Substitutions in a minibinder against alpha-acetolactate decarboxylase

The target is alpha-acetolactate decarboxylase from Flavobacteriaceae.

Target sequence: MNFKTILSLVLCSFFAWQLSAQMPKVYAVGAMKDMGSTYDLNMDLDTISTKKHLYGMGPYDKMKGEITVVDGKPYYASAFVDGAYVVDKNWNIKSPFFVYSNVGSWEVYTIEGDFNSVQNIQEAVAKMAKANGYDLEQPFAFKIKGEFDALSAHIVTPRLPEVEGYRDGIKSQKFSFEDTKGEFIGFYSEHHQGVFTHMDGFVHVHFLMKDKSFMGHLDEITTKGKTFKLYLPKK

Starting binder sequence: GITLEAEGKEKDGYVFFKLRVINTDDDGNGKNKFDDEFFYRRPASLRKEAEKRFKAYAKEISEMDSSSDTLEEFKDFVKKLLLGR

This is the structural model for those sequences.
Amino acid sequence: MNFKTILSLVLCSFFAWQLSAQMPKVYAVGAMKDMGSTYDLNMDLDTISTKKHLYGMGPYDKMKGEITVVDGKPYYASAFVDGAYVVDKNWNIKSPFFVYSNVGSWEVYTIEGDFNSVQNIQEAVAKMAKANGYDLEQPFAFKIKGEFDALSAHIVTPRLPEVEGYRDGIKSQKFSFEDTKGEFIGFYSEHHQGVFTHMDGFVHVHFLMKDKSFMGHLDEITTKGKTFKLYLPKK
Amino acid sequence: GITLEAEGKEKDGYVFFKLRVINTDDDGNGKNKFDDEFFYRRPASLRKEAEKRFKAYAKEISEMDSSSDTLEEFKDFVKKLLLGR
């Protein structure tokens, strides 16, 4: 083994250590697995000390809707049994569980997006993150921007009516969209199932329409022959 | 003063309203005290009623004392009146 070969291997190993990811911290308050009994409001978004560049998600209030914070803008959505809904912004809102991270800058990647499920999003995120030196043992926020052929998302609704006109027993309203521009906001973690990802997966994904006229929890996605921009936190 | 603006667009059996709430009082920095927007969607069959309510409330809102209410309180008032909740 010649000296140039040994030096090159040592330099590559040293640079690999220097490239280990230092992702923005992901915080979690409350847990998804604990919502089924009391919906205790463990998170008051107004108390978050640093709202600049904040990304986050959780249910709105006692399951009255959805929250998605996008770059310091606290969107919430609330739906009603007659098919009406509102999308607005407010920091003075609460959640039973909430996952959040301040992401000041992003690395942008192009991904091929033949998606037939949220599982395919999870797989694409994991693949791109691993290929680019991200530590998948650590949680991280992500975004996917583009135009989607078909998707469905839901807005959770209260189990018990608090006002006249609610149907008791409706847990969510589902909405379907075709040829829709917007962004998926998500969190990836292999170690937070039942906390902020579902028991059977590593991602929690919300959809925000480009014109802000809809926001909800992503249920289904179908795209074919398209590429998307995937945003991972800059290390 | 406070103004309420609305745009309606019909799609897929629904009307989408974009509402803009503006308080033109000076915030102390030469800017509006608030200027914000939100969206709601209603069945299109209720469009005429929603527009009638909007016109009635926009006039009432323009006559309200803008000095005491927060943006969030004002938006909650508008939602109650326009959504009937």

All structures, and all verdicts on whether a substitution strengthens, weakens or maintains binding, are computed rather than measured.

The binder mutant Y14N/R41F/K75H is predicted to diminish binding relative to the starting design, which serves as the reference until a mutant beats it. In the reference, Y14 on strand 2 rests against target G83, and K75 on helix 2 forms a salt bridge with target D88. Binder R41, on strand 3, hydrogen-bonds to the backbone of target G83 and Y85 and lies against target Y85 and F175. The mutant cannot be placed reliably on the target, and no single substitution can be blamed.

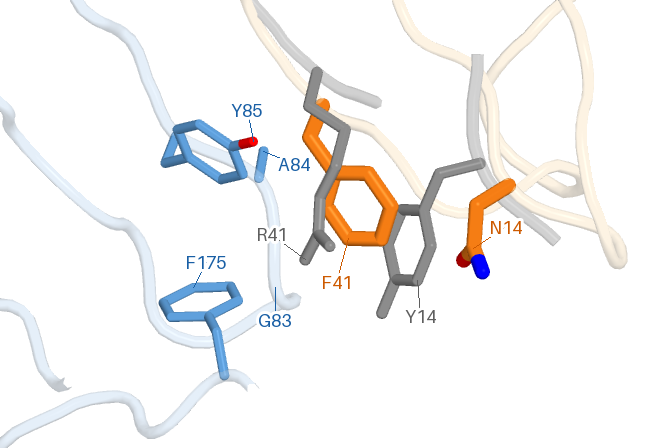
R41F and Y14N near target G83, A84, Y85 and F175, with old side chains in gray, new ones in orange and target residues in blue. The close-ups each come from a single predicted structure, whose polar contacts are dashed; the text follows the consensus of the predictions, so the two can differ.

E72Q is predicted to be tolerated, and the reference stays. Both side chains touch target N90 from helix 2, so the negative charge seems dispensable.

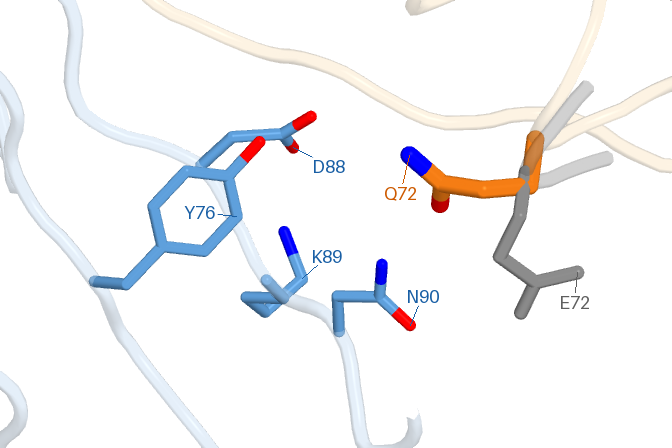
E72Q beside target Y76, D88, K89 and N90.

F38Y is computed to be unfavorable and is dropped. The strand 3 phenylalanine lies against target D88, whereas the mutant has no dependable placement. The added hydroxyl may be hard to accommodate, though the contacts do not show why.

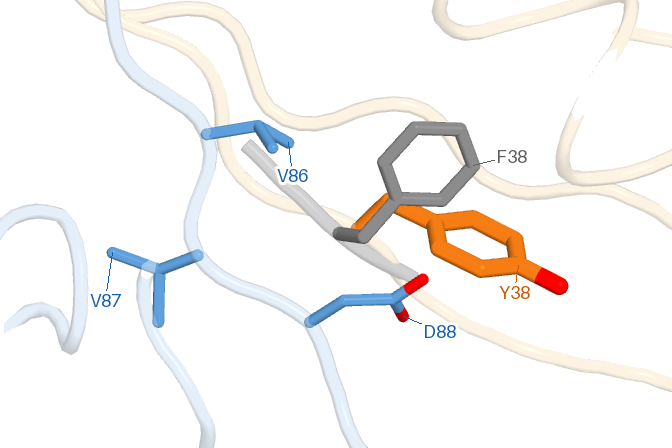
F38Y with target V86, V87 and D88.

Y40V is predicted to boost binding greatly and becomes the reference. On strand 3, tyrosine presses against target V86, while valine only grazes target Y85 and V86; nearby, binder P43 gains contact with target D82. A small, beta-branched residue suits a strand and may let the two proteins settle together more comfortably.

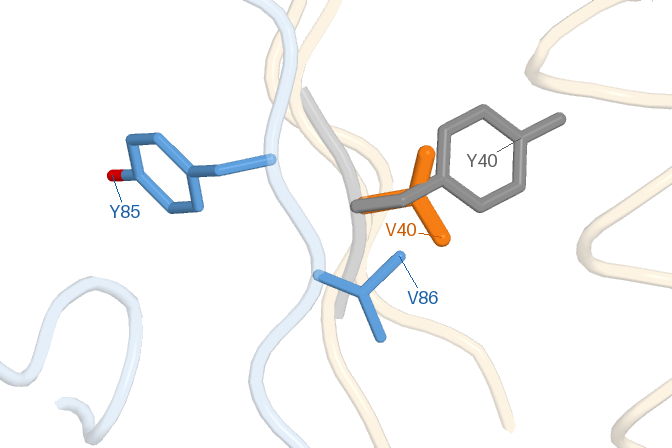
Y40V opposite target Y85 and V86.

F16L, added to this reference, is predicted to be advantageous and is carried forward. The strand 2 phenylalanine only brushes target Y85 and S213, but leucine sits against S213, and binder Y14 gains a hydrogen bond to the backbone of target D82. The smaller hydrophobic side chain probably fits better than the rigid ring.

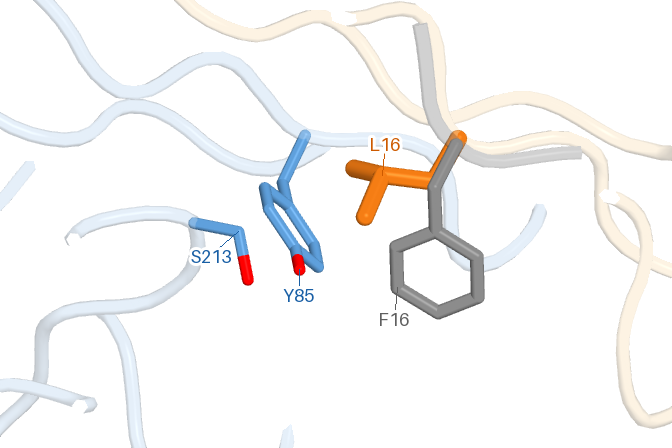
F16L near target Y85 and S213.

For Y14Q/K79L/L83S, the prediction is a large loss of binding, so the reference holds. The substitutions remove the tyrosine that meets target D82 and G83, along with two helix 2 side chains. Of these, K79 hydrogen-bonds to target Y76 and pairs with the charge of target D88, while L83 touches target F80. Losing polar and hydrophobic contacts together could explain why no convincing complex emerges.

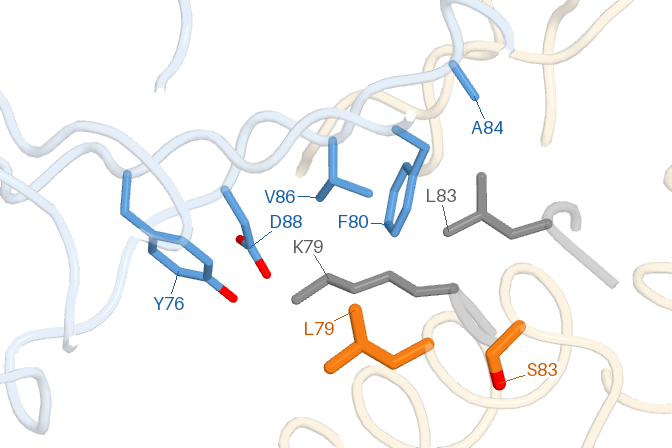
K79L and L83S laid onto the reference pose, with target Y76, F80, V86 and D88.

L19V leaves predicted binding about the same and is set aside. Neither side chain at this strand 2 position keeps contact with the target, although binder L83 picks up a contact with target V86.

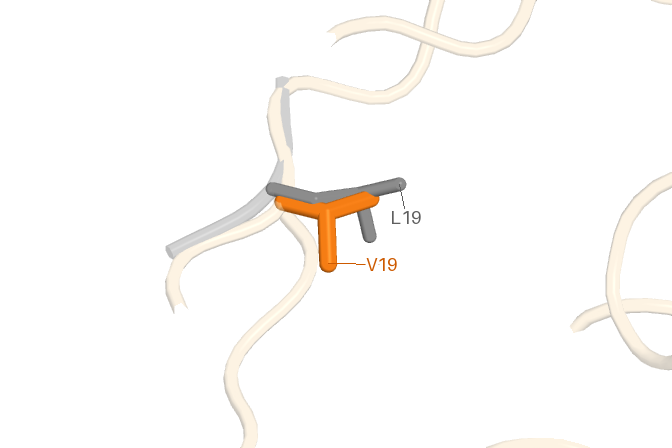
L19V, with no target residue near enough to draw.

F38E/R41V/D69V is computed to be strongly unfavorable and is discarded. The binder shifts: V41 lies against target V86 without the arginine's hydrogen bonds to target G83 and Y85, and binder Y14 loses its contacts. New backbone hydrogen bonds, including one from E38 to target K89, evidently do not compensate. Glutamate may be unwelcome beside the acidic target D88, but the substitutions are not separated here. Binder loop position 69 makes no lasting contact either way.

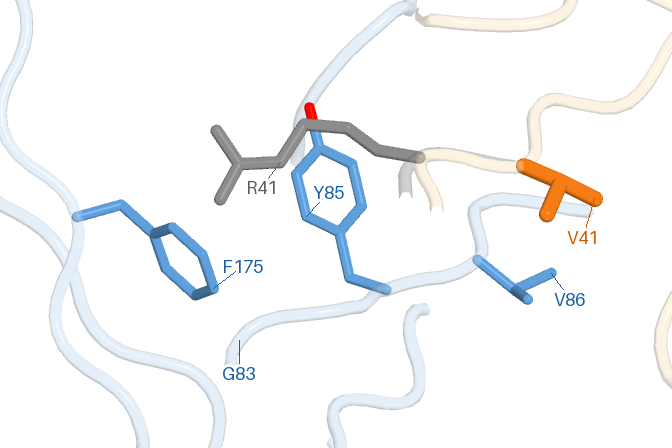
R41V among target G83, Y85, V86 and F175.

V40K is predicted to be severely damaging, so valine stays. Its light contact with target Y85 and V86 gives way to a complex that cannot be modelled with confidence. A long, charged side chain likely suits these hydrophobic neighbors poorly, and the tyrosine result also suggests that space is limited.

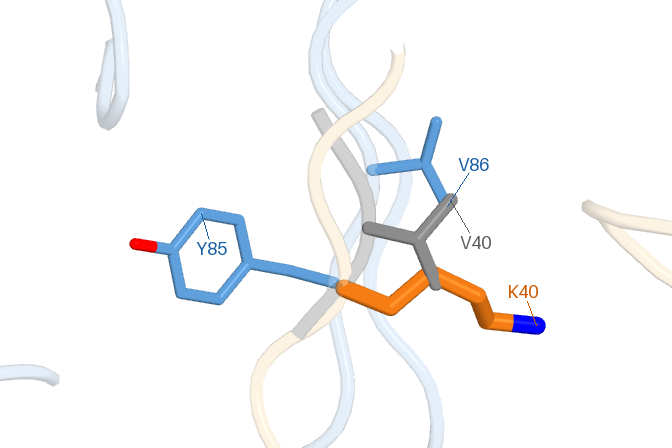
V40K opposite target Y85 and V86.

L19V/R42I/F74I is computed to be favorable, and all three substitutions enter the reference. On strand 3, I42 skims target A84 just as arginine does, while binder positions 19 and 74 have no persistent target contact. Elsewhere, binder L16 and V40 now sit against target Y85 and V86, respectively, and binder K75 loses its hydrogen bond to the backbone of target K89. The benefit may come from a subtle adjustment of the binder's fold. Since L19V alone is neutral, it probably requires at least one of the other substitutions.

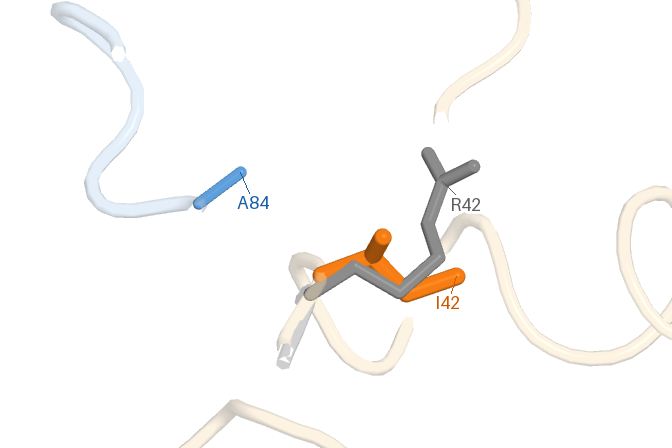
R42I next to target A84.

With P43N, computed binding hardly changes, and the reference is kept. The strand 3 proline touches target D82 and asparagine does not, so that contact appears to contribute little.

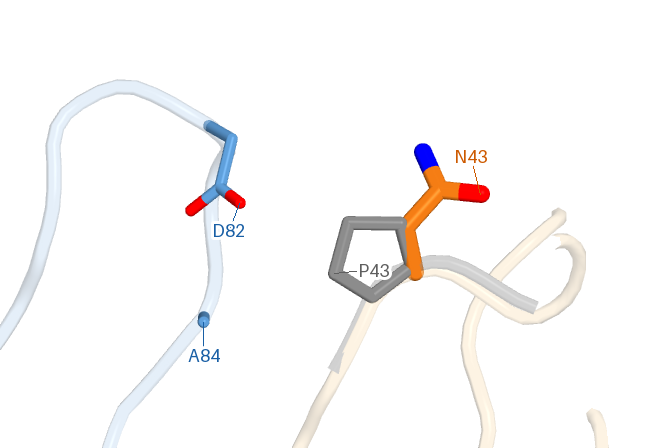
P43N near target D82 and A84.

R85V is predicted to be tolerated but is not adopted. This binder loop residue gives up its contact with target F80 at no evident cost, perhaps because binder L83 also covers that ring.

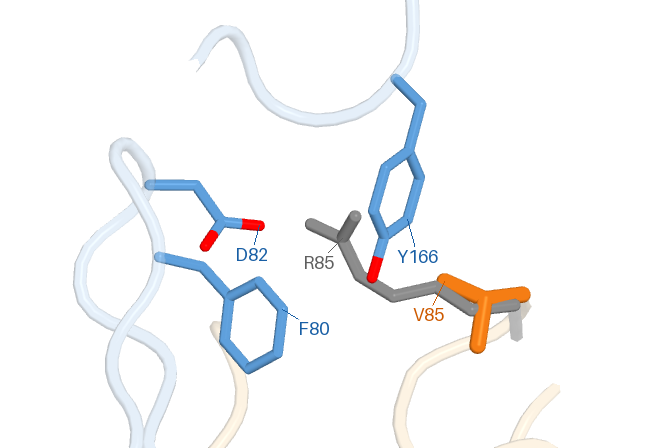
R85V with target F80, D82 and Y166.

T24D is computed to be neutral, leaving the reference in place. This fits a binder loop position where neither threonine nor aspartate steadily engages the target.

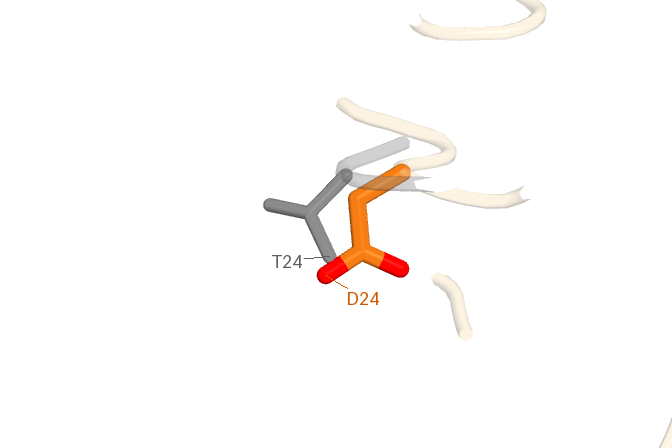
T24D, with no target residue within drawing range.

R41E/K75L/L83F is predicted to diminish binding sharply and is rejected. In the reference, R41 bonds to the target backbone, K75 pairs with target D88, and L83 fits against target F80 and V86. The mutant yields no trustworthy pose. Losing positive charge near an acidic surface, or crowding the hydrophobic patch with a ring, could each contribute.

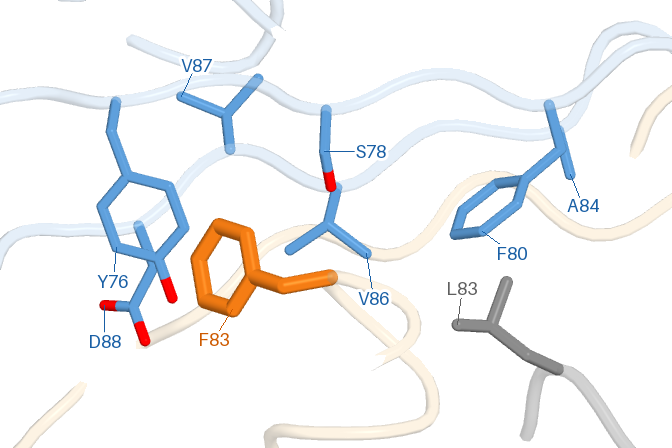
L83F laid onto the reference pose, with target residues including Y76, F80, V86 and D88.

D36E makes little difference to predicted binding, and aspartate is retained. On strand 3, D36 forms a salt bridge with target K89 but also sits near the like charge of target D88. Glutamate loses both interactions and scarcely reaches K89, so the effects may cancel. Meanwhile, binder E37 loses a hydrogen bond to target K89 and binder K75 regains one.

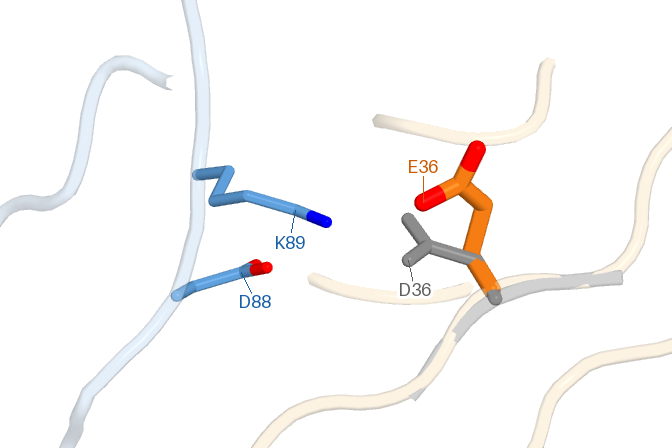
D36E beside target D88 and K89.

F38L/R41L/P43I is predicted to be tolerated, without displacing the reference. Binder L38 still touches target D88, and I43 still touches target D82. Binder L41 loses the arginine's contacts with target G83 and F175 but keeps both its packing and its backbone hydrogen bond with target Y85. This suggests that strand pairing matters more than arginine itself, at least in this combination.

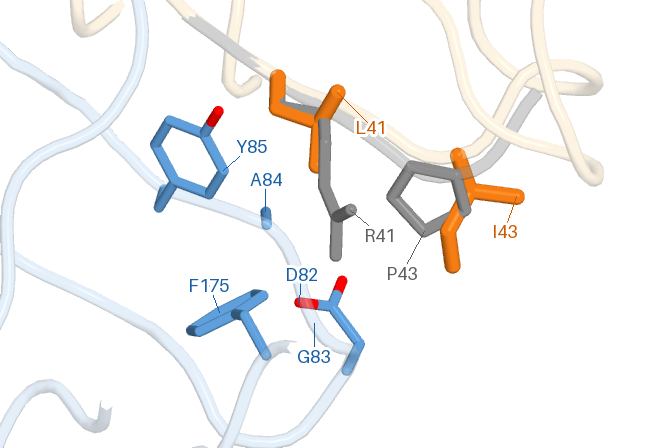
R41L and P43I with target D82, G83, A84, Y85 and F175.

Y14I is computed to preserve binding and is not carried forward. The tyrosine's contacts with target D82 and G83 disappear, as does the contact of binder L16 with target Y85, so these appear to be optional.

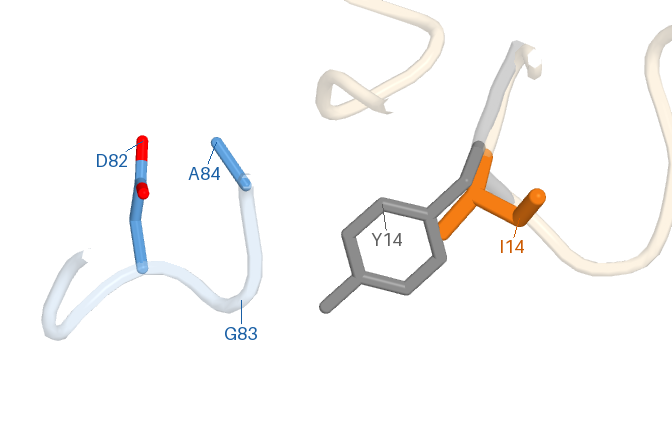
Y14I near target D82, G83 and A84.

The best design overall carries F16L/L19V/Y40V/R42I/F74I. It has a confidently modelled interface and is predicted to bind far better than the starting design.

Final binder sequence: GITLEAEGKEKDGYVLFKVRVINTDDDGNGKNKFDDEFFVRIPASLRKEAEKRFKAYAKEISEMDSSSDTLEEIKDFVKKLLLGR

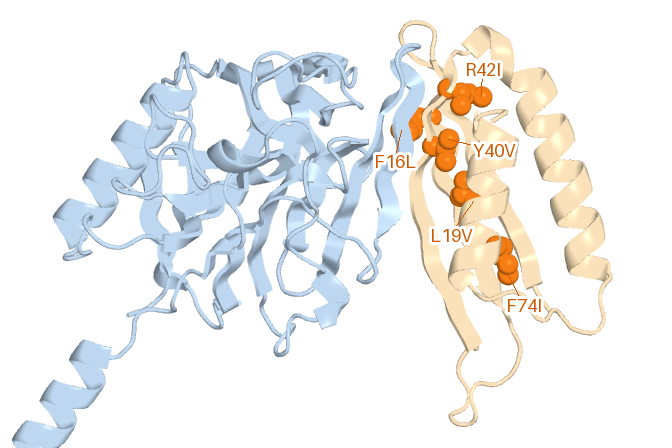
The whole final complex, with the target in pale blue, the binder in pale orange and side chains that differ from the start as orange spheres.

The predictions favor a binder that pairs strand 3 with the target strand running from Y85 to K89. Backbone hydrogen bonds join binder E37, F39 and R41 to target K89, V87 and Y85, respectively, and F39 also rests against target K212 and S213. The clearest side-chain preferences are for compact hydrophobic residues: valine at binder position 40, facing target V86, and leucine at 16, facing target Y85 and S213. Binder position 38 appears to suit a nonpolar phenylalanine or leucine, and position 41 an arginine or leucine that can lie along target Y85, though those two leucines are tested only together.

On helix 2, the favored designs keep K75 and K79 beside target D88, and L83 against target F80 and V86; the evidence for these comes from combined substitutions. Binder positions 14, 24, 36, 43, 72 and 85 each accept at least one alternative. The predictions argue against tyrosine or lysine at 40, against tyrosine and possibly glutamate at 38, and against combinations that disturb the strand pairing or strip away the helix's charged and hydrophobic contacts.